Scientist: How does a nanobody grip a surface where exposed aromatic and aliphatic side chains lie among charged ones? That is the problem at this site on a DUF3037 domain-containing protein from Eubacteriales.

The target sequence is MYHIEYAALNYYHSPISDECLCIGVLFHNVTTGQRDFKYISNFQRFQAFDDEADVDFVKLYLRGIKEEIENSAFDKEFDLASYIRVYANEFRFSSVRTLSVNETENYVEDLSKIYLKYDLADYSGAI

The starting nanobody, numbered sequentially along its chain, is EVQLVESGGGLVQAGESLRLSCAASGSISGFSNVGWYRQPPGKQREGVAAILPFGFEIYAESVKGRFAISKANAKNTVYLQMNSLRPEDTAVYYCKVTRYDDEYWGQGTQVTVSS

Predicted complex (target, then binder):
Amino acid sequence: MYHIEYAALNYYHSPISDECLCIGVLFHNVTTGQRDFKYISNFQRFQAFDDEADVDFVKLYLRGIKEEIENSAFDKEFDLASYIRVYANEFRFSSVRTLSVNETENYVEDLSKIYLKYDLADYSGAI
Amino acid sequence: EVQLVESGGGLVQAGESLRLSCAASGSISGFSNVGWYRQPPGKQREGVAAILPFGFEIYAESVKGRFAISKANAKNTVYLQMNSLRPEDTAVYYCKVTRYDDEYWGQGTQVTVSS
Repeated sequence: MYHIEYAALNYYHSPISDECLCIGVLFHNVTTGQRDFKYISNFQRFQAFDDEADVDFVKLYLRGIKEEIENSAFDKEFDLASYIRVYANEFRFSSVRTLSVNETENYVEDLSKIYLKYDLADYSGAI
Repeated sequence: EVQLVESGGGLVQAGESLRLSCAASGSISGFSNVGWYRQPPGKQREGVAAILPFGFEIYAESVKGRFAISKANAKNTVYLQMNSLRPEDTAVYYCKVTRYDDEYWGQGTQVTVSS
């Protein structure tokens, strides 16, 4: 049984707007220590949501989160709540959520399809 | 409350270097997510460089290899070293730090690069 912590990354186009777009999900398998960050690969909805955004820098920013989280930029015990707490304004994480799954479940893929459905590379809508 | 003071801007010729400083009141150990942004004349603010909470550095493609972001925790200061400056680097440069639910911006410092 794996114990998973995760938080969704939301993008806000304005500091005073309630509107946001979910653009990533950060995972911590507390049982194994594995960390994953999955983020949108199709930016069409993002560009329509905020046509003034520096999309190229946002792409680099999201890739940067993935690199430092997954590639052991820190060898010490990871604390998801502490990591997400330093993000504010345009990039805000949800509160930490928890899930227990069987060790055969692909929780990263399953949850990413829920949170990022329309913005993953393999989403085509229909044939 | 955090206050940010930017300095180091000015008028320089193409090919020269500048070092921008952004001094923060209080400890920046709680500000592990720091960055530099710029607004060119008549354009929207754009990202230049950032340091993510665990130290990963991000650079816009237009500045990669020429600019270097750093922070000195003991001095509560964020730096931007700008080498091989070009006229297109002309902009107001802003530092940004975040802490919990708050984001802080500096007042901006003008960098003008003449040909």

Colleague: Every structure and outcome here is a computed prediction, with no binding measurements behind it. The binder's CDR2 lies against two target helices, one carrying F57, Y61 and E68, the other Y83 and V86. CDR3 reaches target R85 and the loop after it.

Scientist: What does A50→M/F56→K do in CDR2?

Colleague: It is strongly disfavored by the calculation. M50 meets target F57 and Y61 more fully than alanine does, and K56 adds a salt bridge to target E67. However, binder Y37, L52 and I58 lose contact with target F57, E68 and L60, respectively. The gains may come at the expense of the surrounding fit.

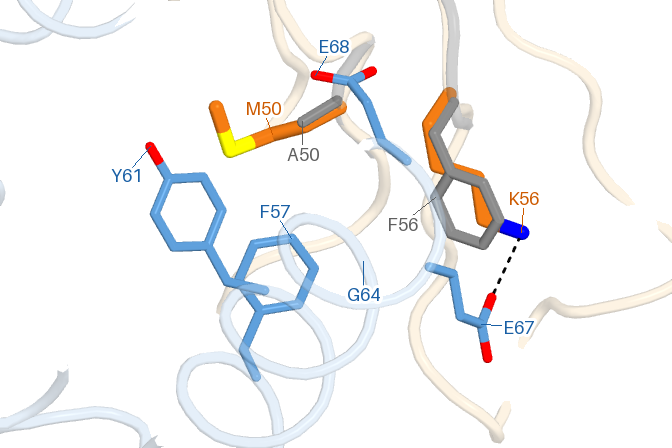
A50→M/F56→K near target F57, Y61, E67 and E68, with old side chains gray, new ones orange and target residues blue. The close-ups each come from a single predicted structure, whose polar contacts are dashed; some don't hold up in repeat predictions, and the text doesn't count them.

Scientist: And L52→F/F54→P, in the same loop?

Colleague: That variant scores far below the starting design, with no reliable placement on the target. Binder L52 normally nestles among target Y61, G64, I65 and E68, while F54 hydrogen-bonds to E68 through its backbone. A bulkier residue at 52 could crowd the helix, and proline has no amide hydrogen to donate.

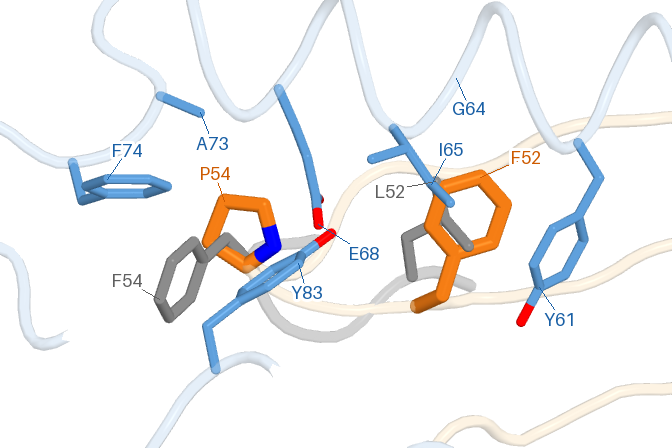
L52→F/F54→P laid onto the earlier design's pose, near target Y61, E68 and F74.

Scientist: How about F54→L/Y100→R?

Colleague: Predicted affinity is higher, and this variant becomes the current lead. L54 keeps the backbone bond to target E68 and the contacts with F74 and Y83, though it loses F78. In CDR3, R100 replaces a ring resting on target R85 with a like charge nearby. These contacts don't explain the gain, and neither mutation can be credited alone.

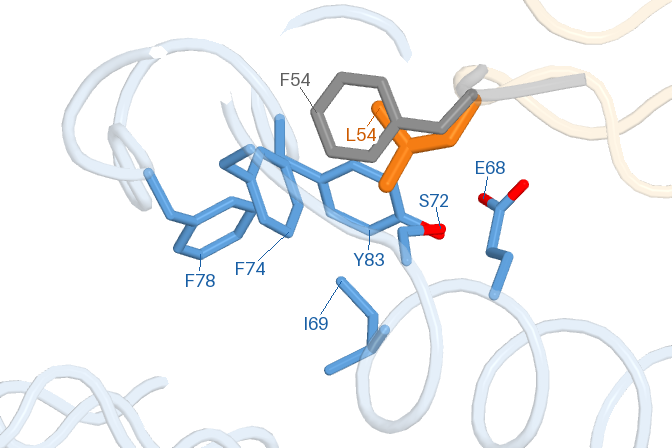
F54→L beside target E68, F74, F78 and Y83.

Scientist: With those carried forward, what about F56→K/D101→F?

Colleague: It scores below the current lead. K56 again forms a salt bridge with target E67, while F101 only grazes A88 and gives up the aspartate's faint contact with R85. Both lysine variants lose ground, so an exposed ion pair may be a poor substitute for a ring covering target G64, although the accompanying mutations could be responsible.

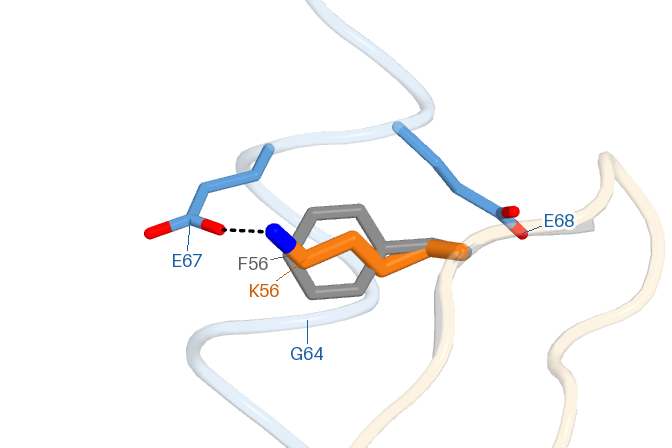
F56→K beside target G64, E67 and E68.

Scientist: Suppose CDR2 takes L52→N/F56→N?

Colleague: Predicted affinity is much lower, and the binding orientation becomes uncertain. Both original side chains cover the helix around target G64, where the absence of a side chain leaves room for close approach. Small polar amides probably cover that patch poorly and cost more to pull out of water.

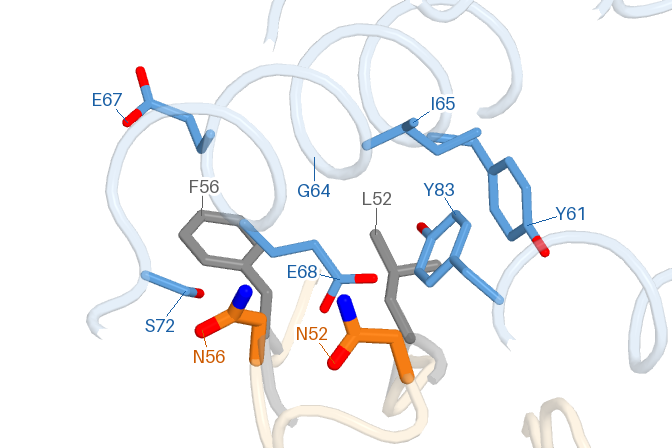
L52→N/F56→N laid onto the earlier design's pose, near target Y61, G64 and E68.

Scientist: And L52→E/F56→Y at the same positions?

Colleague: The calculation strongly disfavors it and gives no dependable arrangement. Tyrosine preserves the ring at 56, but glutamate would bring negative charge into a largely nonpolar spot beside target E68. Across the variants at 52, I infer that both leucine's shape and its hydrophobicity matter.

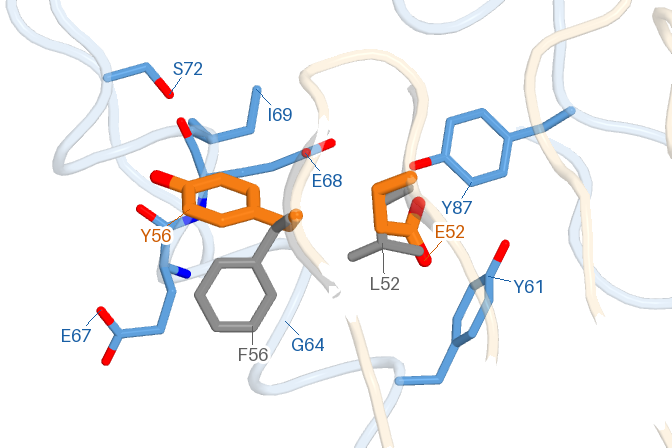
L52→E/F56→Y laid onto the earlier design's pose, near target Y61, E67 and E68.

Scientist: What happens with P53→L/I58→F?

Colleague: This variant scores far below the current lead and has no trustworthy docked position. Binder P53 ordinarily sits against target Y83, V86 and Y87, and I58 against F57, L60 and Y61. Both replacements are hydrophobic, so extra bulk or the loss of proline's rigidity is a plausible cause.

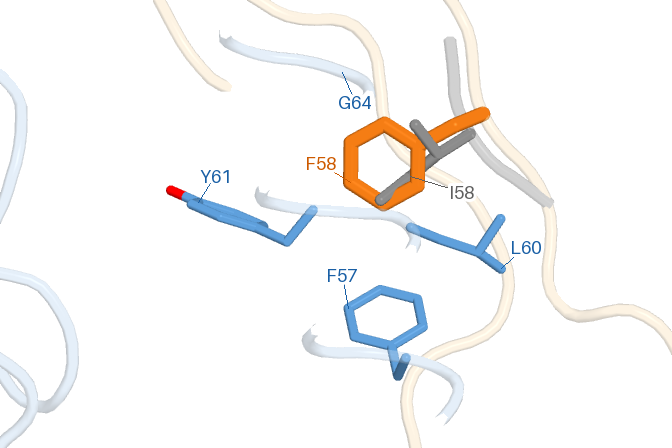
I58→F beside target F57, L60, Y61 and G64.

Scientist: What of N33→G in CDR1, paired with R100→T?

Colleague: Predicted affinity is lower. T100 touches target R85 without the charge repulsion, but glycine removes the hydrogen bond from binder N33 to target Y61. Losing that bond may outweigh any electrostatic relief.

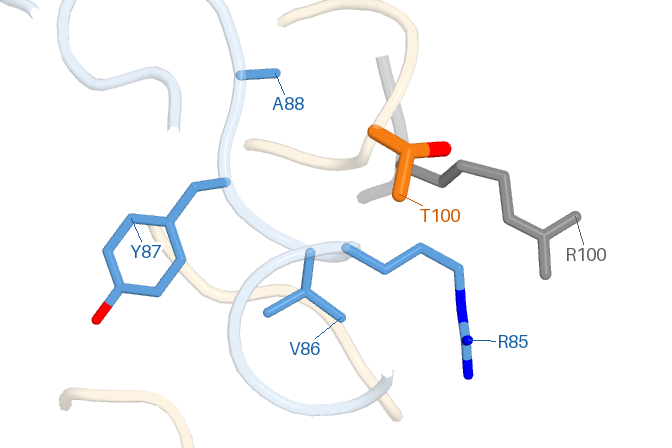
R100→T near target R85, V86, Y87 and A88.

Scientist: How does P53→W/T98→I fare?

Colleague: It is heavily disfavored by the calculation. W53 retains target Y83 and V86 but loses Y87, and I98 in CDR3 adds only a glancing contact with A88. Binder F56 also loses its backbone bond to target E68, suggesting that the large indole disturbs CDR2.

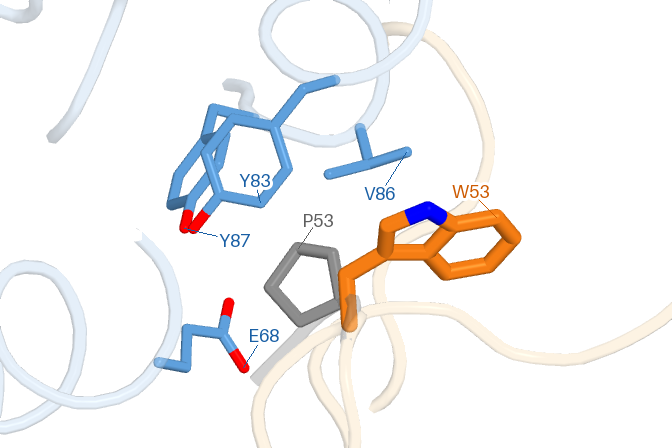
P53→W beside target E68, Y83, V86 and Y87.

Scientist: And A50→W/G55→N?

Colleague: It scores about level with the current lead, which stays in place. W50 gains firmer contact with target F57 and reaches Y61, while N55 preserves the backbone bond to E68. Binder N33 trades its hydrogen bond with target Y61 for one with the V86 backbone. There is evidently room for a large residue at 50, so size alone is unlikely to explain the methionine variant.

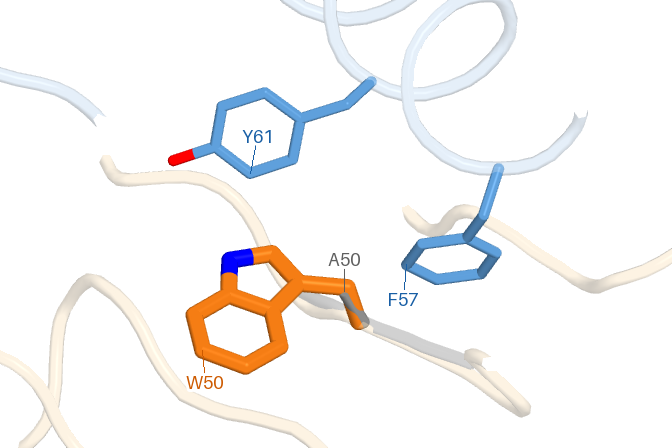
A50→W beside target F57 and Y61.

Scientist: What comes of F31→Y/R99→L, in CDR1 and CDR3?

Colleague: The calculation favors it, making it the current lead. Binder F31 has no persistent partner, whereas Y31 hydrogen-bonds to the backbone of target D79 and rests against S82. L99 only brushes R85 and V86. Binder N33 gains contact with target V86, including a backbone hydrogen bond, and L54 swaps F74 for F78. Binder S32 loses V86, and K96 loses its salt bridge to target E90. The new hydroxyl may anchor CDR1, though its effect isn't separated from that of L99.

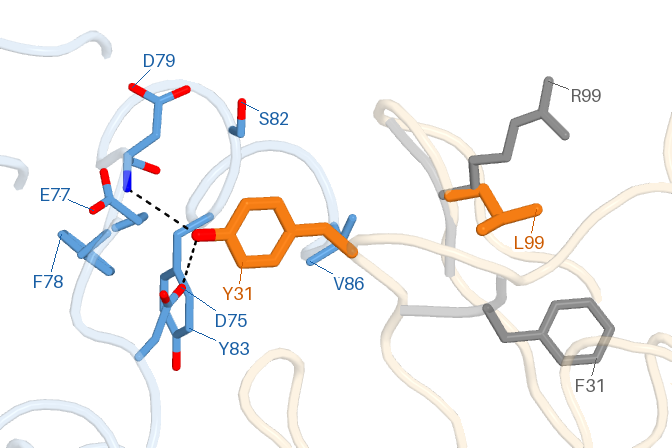
F31→Y/R99→L near target D79, S82 and V86, with the old binder laid onto the new pose.

Scientist: Building on that, what about L54→I/Y59→H?

Colleague: Predicted affinity is lower. I54 keeps leucine's contacts and adds target F74, position 59 still only skims target L60, and the salt bridge from binder K96 to E90 returns. The contacts offer no clear reason for the decline.

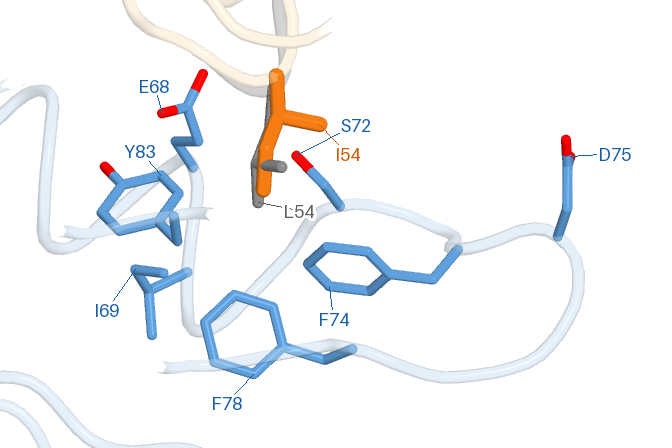
L54→I beside target E68, F74, F78 and Y83.

Scientist: And L54→Y/I58→V?

Colleague: It scores far below the current lead, and the binder shifts on the target. Y54 reaches target F74 and V86 but loses F78 and the backbone bond to E68. The shorter V58 loses F57 and Y61. Despite new contacts elsewhere, binder Y31 leaves target S82 and N33 leaves V86, so changes in CDR2 seem to unseat CDR1 too.

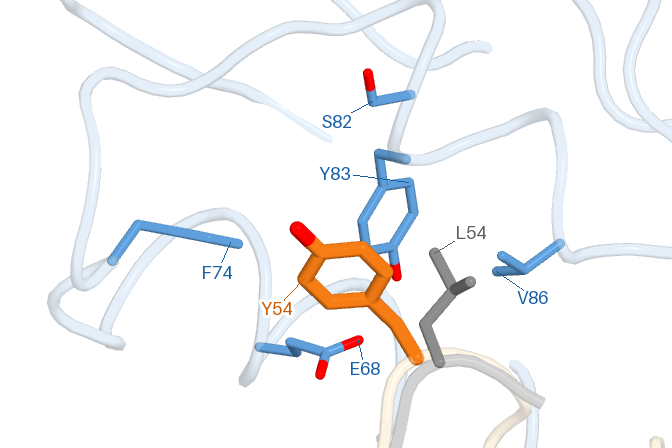
L54→Y near target E68, F74, Y83 and V86, with the old binder laid onto the new pose.

Scientist: What does G55→P/R100→M do?

Colleague: Predicted affinity is far lower. Proline cannot donate the backbone hydrogen bond that binder G55 makes to target E68, and asparagine preserves. In the current lead, R100 also bonds to target R85 backbone to backbone, whereas M100 makes only fleeting contact there. Losing both bonds probably costs more than removing the like charge gains.

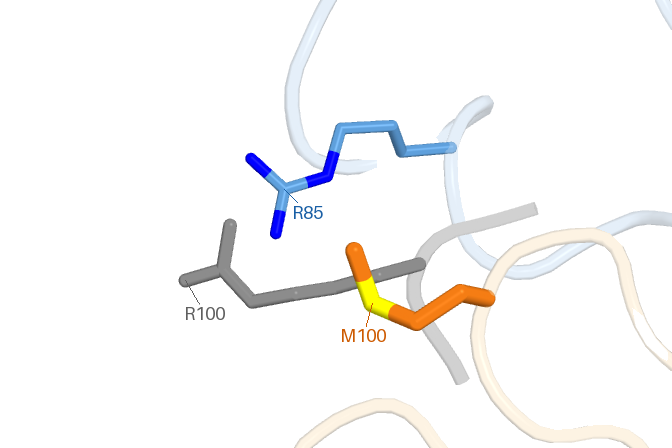
R100→M beside target R85.

Scientist: How about Y31→W/L54→I?

Colleague: That pair is strongly disfavored by the calculation. W31 loses the hold on target D79 and S82, while I54 keeps the bond to E68 and exchanges F78 for F74. Binder K96 regains target E90, but T98 loses V86 and Y87, and D101 no longer rests against R85. The drop is larger than with the other I54 variant, consistent with a role for the tyrosine hydroxyl.

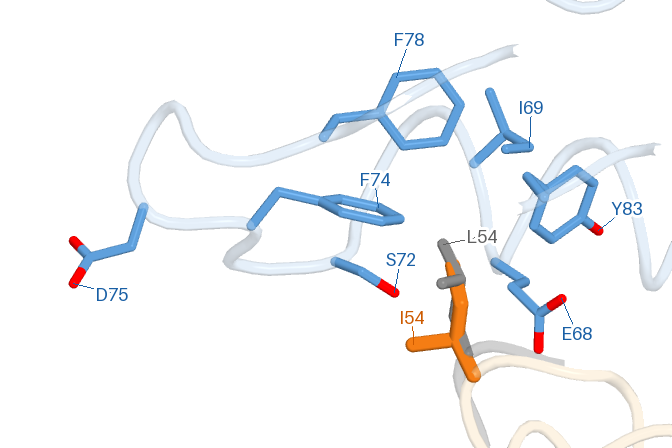
L54→I near target E68, F74, F78 and Y83.

Scientist: And P53→K/K96→Y?

Colleague: It scores far below the current lead. K53 hydrogen-bonds to the backbone of target S82 but loses Y87, and Y96 in CDR3 hardly reaches Y61. Binder T98 gains a bond to the target V86 backbone, yet Y31, N33 and L54 lose their close fit against S82, V86 and F78. Every variant replacing P53 falls sharply, suggesting that its compact ring sets the loop's shape, though each has another mutation too.

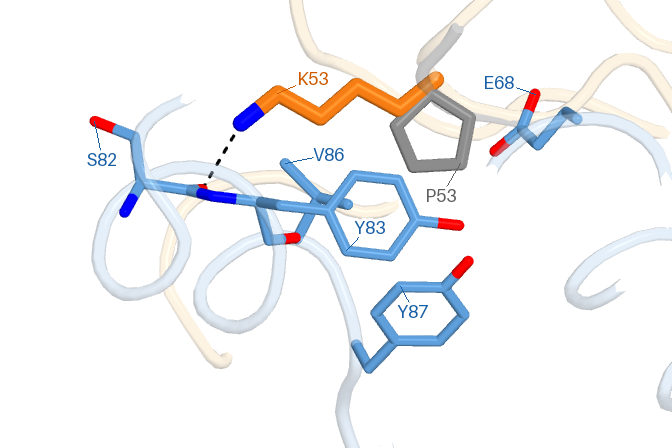
P53→K beside target S82, Y83, V86 and Y87.

Scientist: Which design comes out best overall?

Colleague: The one carrying F31→Y/F54→L/R99→L/Y100→R, which scores far above the starting design and has a confidently predicted interface.

Its sequence is EVQLVESGGGLVQAGESLRLSCAASGSISGYSNVGWYRQPPGKQREGVAAILPLGFEIYAESVKGRFAISKANAKNTVYLQMNSLRPEDTAVYYCKVTLRDDEYWGQGTQVTVSS

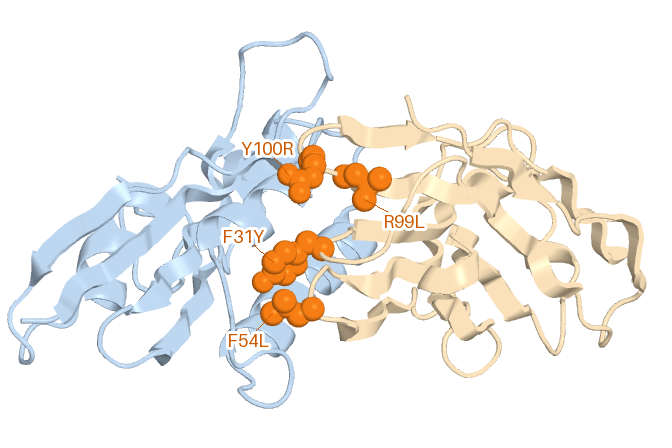
The whole final complex, with the target pale blue, the binder pale orange and side chains that differ from the start as orange spheres.

Scientist: So what does this target want from a binder?

Colleague: The predictions favor a closely fitted, nonpolar CDR2. Binder L52, F56 and I58 cover the helix around target Y61 and G64, compact P53 meets Y83, V86 and Y87, and leucine suits position 54. The backbone at 54 to 56 should stay free to hydrogen-bond with target E68.

Around that core, they favor precisely placed polar groups: binder Y31 for the target D79 backbone, N33 for Y61 and V86, and R100 and D101 for the R85 backbone, with D101 also pairing with its charge.

They disfavor variants with proline at 54 or 55, larger residues at 53, or bulky or polar residues at 52, and an added salt bridge to target E67 or E90 does not ensure a gain. Because the mutations come in pairs, these preferences for individual positions remain inferences.